# Side-chain edits to a minibinder for a DUF4279 protein

A tryptophan, set among leucines in a loop, distinguishes the binding site on this DUF4279 domain-containing protein from Actinomycetes. A 67-residue minibinder lays its first helix against that loop and pairs its first strand with an acidic target strand. All structures and outcomes described here come from computational prediction, not measurement.

Target sequence: MRVRQYVYFALKSETMTAAEIATRIGLEPDETMVRGSRTAEPPRPVVHAWKVACHGPGMTLDEMIAHLVDRVEPFSEAIGRLARELDQGRGDDGSCAVLQVVRYLDDEDGEEEDLRPPHQGFEKIAGQHQLLGWHLDRRVLQFLVATRAELDVDEYG

Starting binder: GPRVYKDLSITITVLPEDRLRLKVIADGEELFAVIPDRRASEAIERIVFAAETGKVDLPELVEELSQ

Modelled complex:
Amino acid sequence: MRVRQYVYFALKSETMTAAEIATRIGLEPDETMVRGSRTAEPPRPVVHAWKVACHGPGMTLDEMIAHLVDRVEPFSEAIGRLARELDQGRGDDGSCAVLQVVRYLDDEDGEEEDLRPPHQGFEKIAGQHQLLGWHLDRRVLQFLVATRAELDVDEYG
Amino acid sequence: GPRVYKDLSITITVLPEDRLRLKVIADGEELFAVIPDRRASEAIERIVFAAETGKVDLPELVEELSQ
Repeated sequence: MRVRQYVYFALKSETMTAAEIATRIGLEPDETMVRGSRTAEPPRPVVHAWKVACHGPGMTLDEMIAHLVDRVEPFSEAIGRLARELDQGRGDDGSCAVLQVVRYLDDEDGEEEDLRPPHQGFEKIAGQHQLLGWHLDRRVLQFLVATRAELDVDEYG
Repeated sequence: GPRVYKDLSITITVLPEDRLRLKVIADGEELFAVIPDRRASEAIERIVFAAETGKVDLPELVEELSQ
């Protein structure tokens, strides 16, 4: 089965631009979104976004997440402080910060998924479906706490 | 009953005392669990397997994860 996948870490805001976010945290983004830049009714996108991403190729999800965390983790304190500020006054309990995993299953533009265990010492259980070969470790959980981020995993078949 | 879900979203929020809250949206149905953080990888793999294969009842699995 061919899978197209990528990961990103983002801060989103209705009021703070990606350039302002970059200045506050000290890390330049790979990708940005500008609120209202698309001609639509209502205007789209609905937020500014500052994003750093890992698209592969040739990487497992665990490798993509580790690569992204390696890059972002040095800025975690600054990100956490900014995320707390940006979350103040919003009417929901979600976070402006997200670690996002996106997977498109059976995508002809994807890569043949490597179904080997993601780490030495892990064993695949007999009969277990092997379509997702990643895991969430303590380092990633600590990163989410430090940045105030949620982890979001979207998988499309 | 067990079935295949076309779209799956898992949102993880870190809670105090080494716990996680999982919000699972599968074809628009929202499901919730609170689990020990040490079980995160197992839980995610089981949820994905259930939704992709339809061999496991996803709502029942998510309920069981909270126990």

Each candidate carries one binder edit and is compared with the working design, the best sequence up to that point.

## Along the helix

The edit p.Ser41Thr alters a serine that rests against target His135 and hydrogen-bonds to the backbone of target Leu136. The predicted effect is neutral, and serine stays. Threonine keeps both contacts, suggesting that its hydroxyl serves equally well.

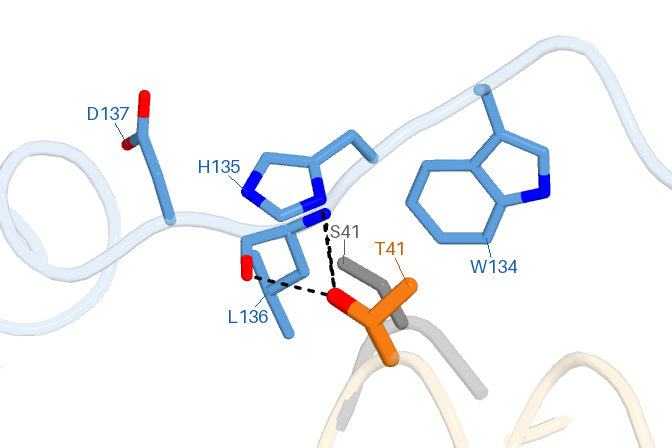
The p.Ser41Thr edit beside target Trp134, His135 and Leu136, with the old side chain gray, the new one orange and target residues blue. Throughout, dashed lines are the polar contacts of just the one model drawn; the text follows the consensus of the predictions, so the two can differ.

Farther along, p.Glu52Phe replaces a glutamate lying near the like-charged target Glu155. This candidate is superior by the score and becomes the working design. Phe52 packs against target Leu105 and Glu155, so it probably both relieves repulsion and adds nonpolar contact.

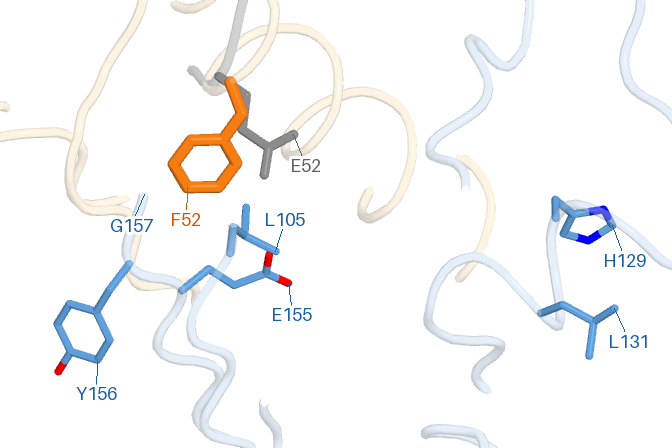
The p.Glu52Phe edit with target Leu105, Glu155 and Tyr156.

## The paired strands

In p.Ser9Gln, the original serine hydrogen-bonds to target Asp152 and Asp154. Expected affinity is essentially unchanged, and the edit is set aside. Glutamine bonds to and leans on Asp152, perhaps offsetting the lost Asp154 bond. Binder Ser41 also loses contact with target His135.

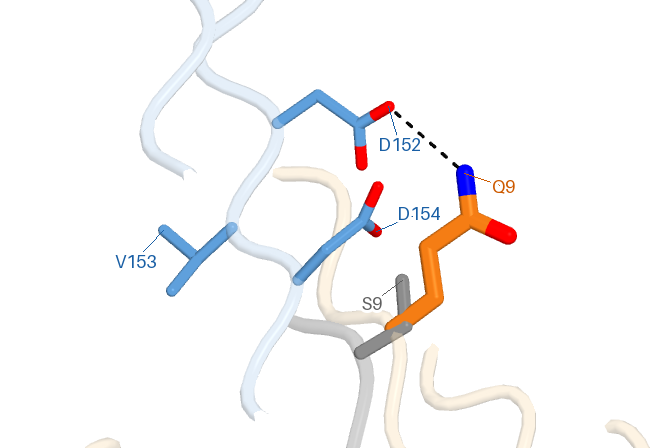
The p.Ser9Gln edit opposite target Asp152, Val153 and Asp154.

Next, p.Ile12Lys changes a residue that meets target Leu151 through both backbone hydrogen bonding and packing. The predicted effect is strongly negative, so isoleucine remains. No reliable binding arrangement emerges, plausibly because a charge is costly to bury among the target's leucines.

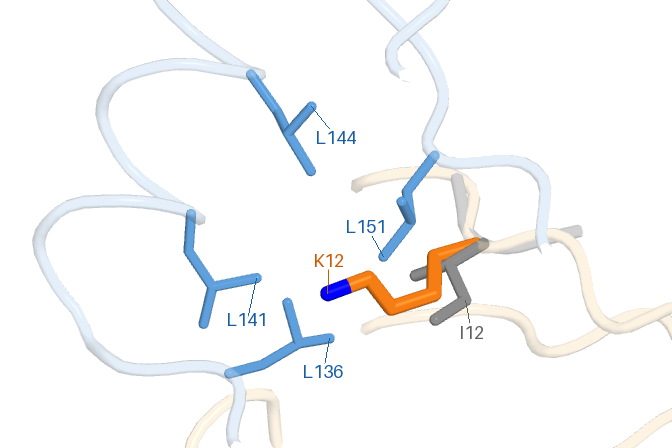
The p.Ile12Lys variant laid onto the earlier design's pose, with target Leu136, Leu141, Leu144 and Leu151.

## The proline-rich segment

The helix edit p.Phe49His exchanges a ring that lies against target Arg116, Pro117 and Pro118. By the score the candidate is about equal, and it is not adopted. Histidine finds no stable partner, while binder Val48 and Phe52 lose contact with target Glu155 and Leu105, respectively. Packing against these prolines appears to contribute little.

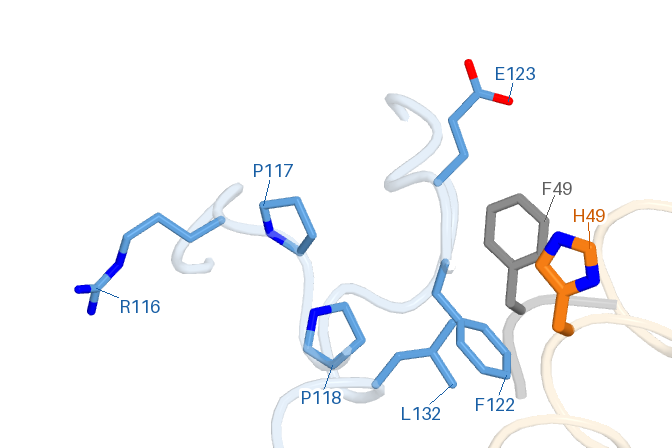
The p.Phe49His edit near target Arg116, Pro117 and Pro118.

## The first strand and its preceding loop

With p.Ile10Thr, the edit falls on an isoleucine whose backbone pairs with target Val153. It is expected to enhance affinity greatly and is carried forward. Threonine keeps the same pairing, and binder Val48 loses contact with target Glu155. These contacts do not explain the gain.

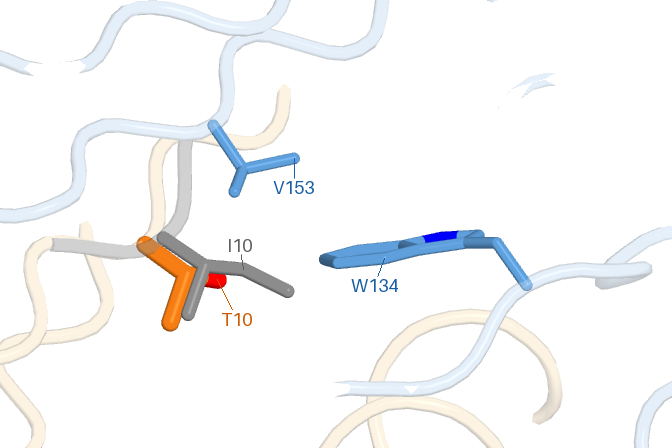
The p.Ile10Thr edit with target Trp134 and Val153.

In the loop, p.Lys6Val replaces a lysine whose backbone hydrogen-bonds to that of target Gly157. The candidate is inferior by the score and is dropped. The backbone bond survives, leaving the cause uncertain, although a flexible, positive side chain may better suit the target's acidic end.

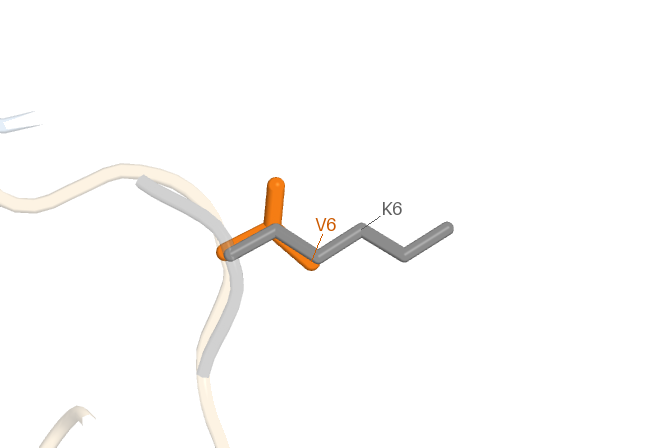
The p.Lys6Val edit, with no target residue close enough to be drawn.

## The helix face

The edit p.Phe52Leu exchanges a ring that now touches target Leu105, Glu155, Tyr156 and Gly157. Its predicted effect is negative, and phenylalanine is retained. Leucine reaches only Leu105, although binder Glu45 gains contact with target Pro118. Hydrophobicity alone seems insufficient without the ring's breadth.

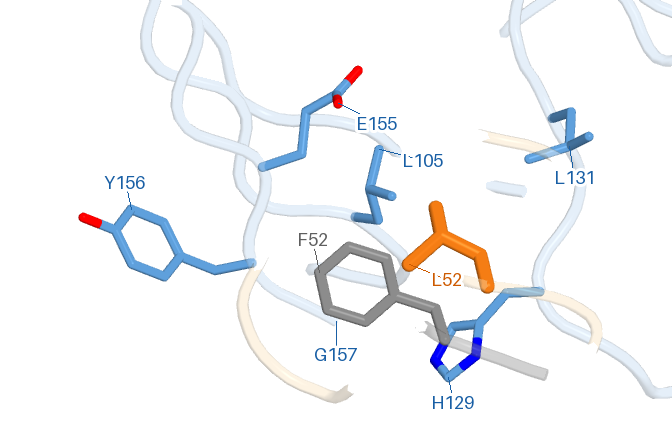
The p.Phe52Leu edit among target Leu105, Glu155, Tyr156 and Gly157.

A charge reversal, p.Glu45Arg, alters a glutamate resting against target Gln128 and Leu132. The predicted effect is positive, and arginine joins the working design. It keeps only the Leu132 contact, so the benefit may come from removing a negative charge near an acidic target.

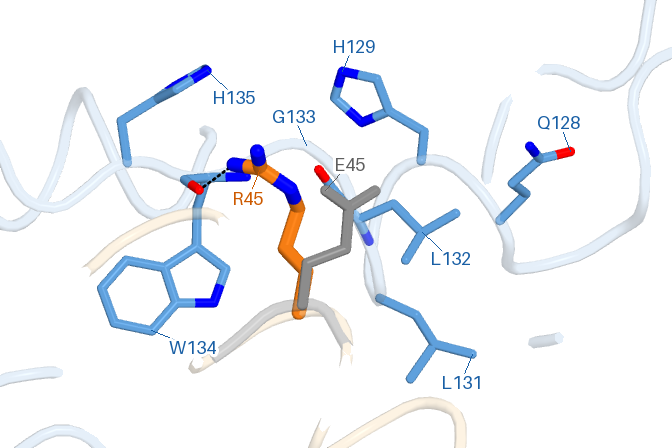
The p.Glu45Arg edit beside target Gln128, Leu132 and Trp134.

With Arg45 in place, p.Phe52Leu is tried again, the ring having the same partners as before. This time the candidate is far inferior by the score, and Phe52 stays. Leucine again holds only target Leu105, supporting the inference that contact with target Glu155 through Gly157 matters.

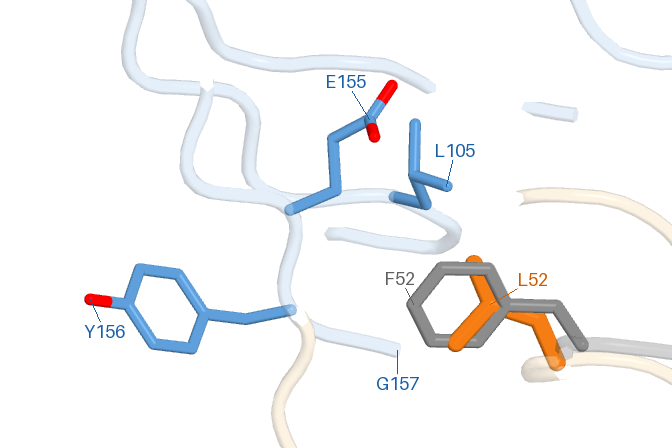
The p.Phe52Leu edit with target Leu105 and Glu155 through Gly157.

## Around the target loop and adjoining helix

The binder loop edit p.Asp18Ser replaces an aspartate that formed a salt bridge with target Arg138 at the start but now only grazes it. No appreciable change in affinity is expected, and aspartate is kept. Serine makes no lasting target contact, and binder Ser41 parts from target His135. So marginal a charge pairing is probably dispensable.

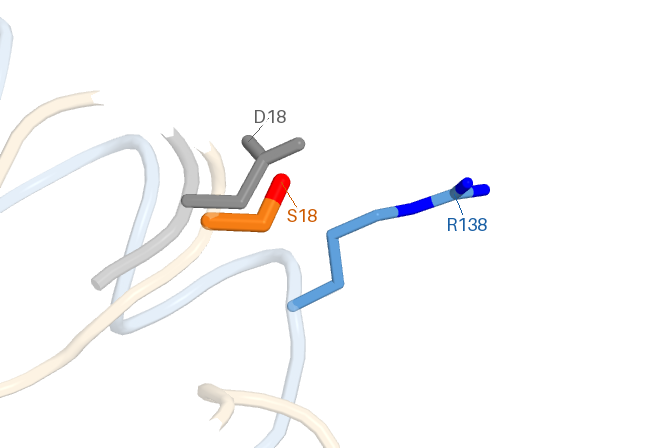
The p.Asp18Ser edit near target Arg138.

In p.Arg45Trp, the outgoing helix residue touches target Leu132. The candidate is roughly level by the score, so arginine remains. Tryptophan spreads across target Pro117, Pro118, Phe122, His129 and Leu132. Binder Arg46 also gains contact with Phe122, while binder Ser41 loses target His135. That broader packing brings no advantage fits the idea that removing glutamate is what counts here.

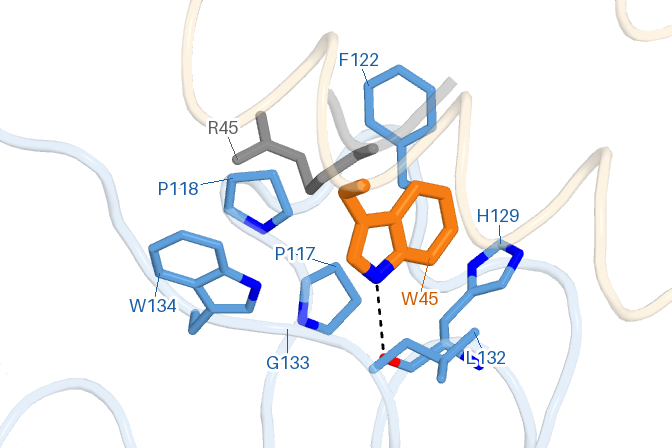
The p.Arg45Trp edit with target Pro117, Pro118, Phe122, His129 and Leu132.

## The strand pair and neighboring loop

The edit p.Thr11Lys changes a threonine that lies against target Glu150 and hydrogen-bonds to target Asp152. Its predicted effect is negligible, leaving the working design as it is. Lysine keeps the packing but loses the bond, a loss that attraction to the acidic strand may balance.

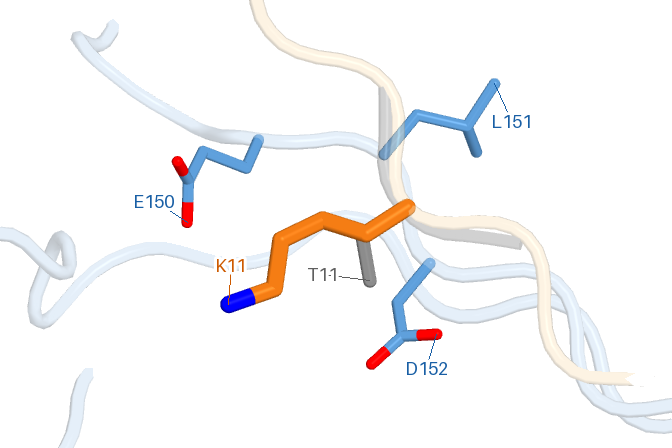
The p.Thr11Lys edit opposite target Glu150, Leu151 and Asp152.

On the present working design, p.Ile12Lys again replaces the partner of target Leu151. It is expected to reduce affinity sharply and is rejected. Once more the binder cannot be placed with confidence, consistent with a nonpolar patch that resists charge.

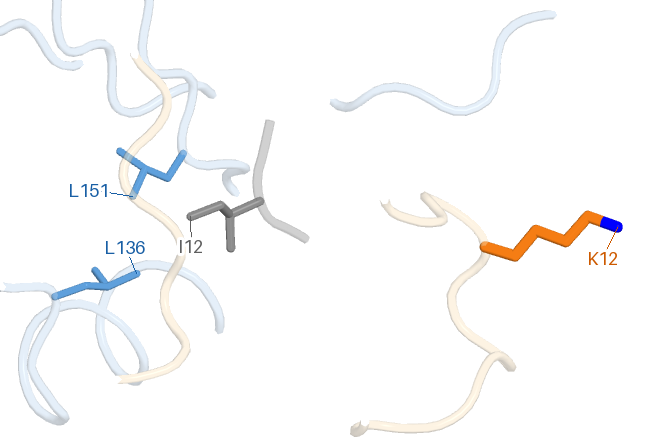
The p.Ile12Lys variant laid onto the earlier design's pose, beside target Leu136 and Leu151.

On the helix, p.Ser41Ile replaces the serine that touches target His135 and bonds to the target Leu136 backbone. The predicted effect is strongly negative, and serine is kept. Isoleucine contacts target Trp134, His135 and Leu136 but lacks the hydrogen bond. Binder Leu20 also loses target Leu141, and binder Ala40 and Ile44 lose Leu136. Since the similarly branched threonine is tolerated, the missing hydroxyl and added bulk are the likely causes.

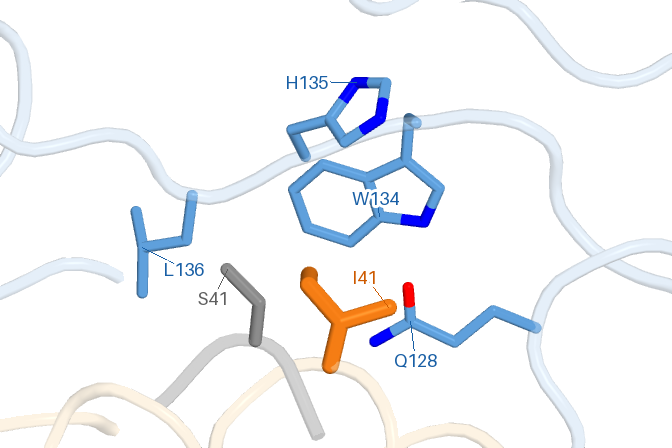
The p.Ser41Ile edit with target Trp134, His135 and Leu136.

The edit p.Ile12Ser puts a small polar residue where isoleucine pairs with and packs against target Leu151. By the score this candidate is far inferior, and it is discarded. Backbone pairing persists without the packing, and binder Phe52 trades target Tyr156 for Leu131. Together with the lysine results, this suggests that position 12 needs nonpolar bulk.

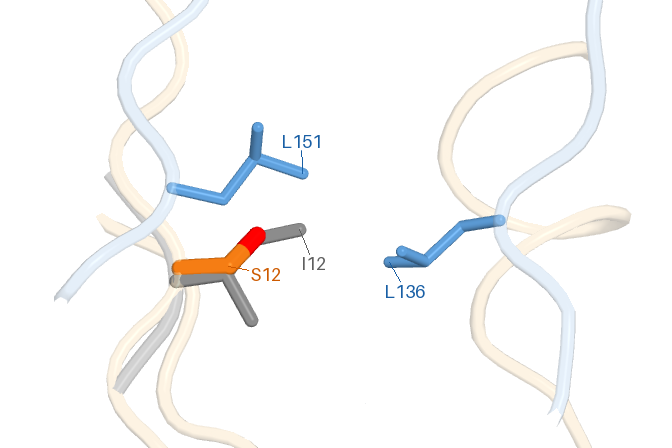
The p.Ile12Ser edit beside target Leu136 and Leu151.

## The whole interface

The best design overall carries p.Ile10Thr + p.Glu45Arg + p.Glu52Phe. It is far superior to the start by the score, and its interface is predicted with confidence.

Final binder: GPRVYKDLSTTITVLPEDRLRLKVIADGEELFAVIPDRRASEAIRRIVFAAFTGKVDLPELVEELSQ

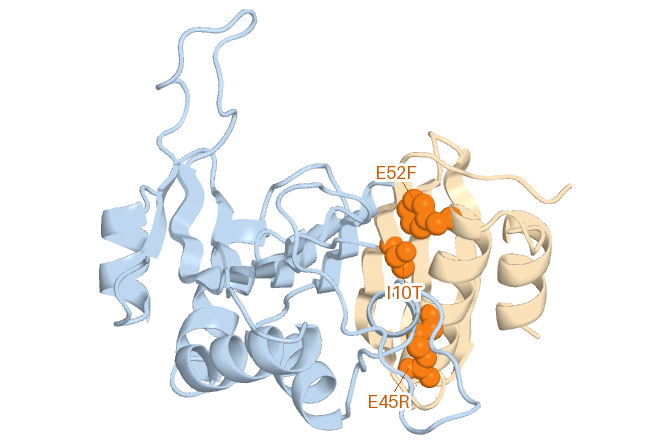
The final complex, with the target pale blue, the binder pale orange and side chains that differ from the start as orange spheres.

The predictions favor a binder whose backbone pairs with target Gly157, Glu155, Val153 and Leu151 through positions 6, 8, 10 and 12. Along that stretch they prefer lysine to valine at 6, threonine to isoleucine at 10, and nonpolar isoleucine at 12. On the binder helix, they favor a small hydroxyl side chain at 41 for the target Leu136 backbone, arginine or tryptophan in place of glutamate at 45, and an aromatic ring at 52 spanning target Leu105 and the end of the target chain.

Binder positions 9, 11, 18 and 49 tolerate the edits tried, without predicted gain. The changes to avoid are charged or small polar residues at 12, nonpolar bulk at 41, leucine in place of the ring at 52, and acidic side chains at 45 or 52.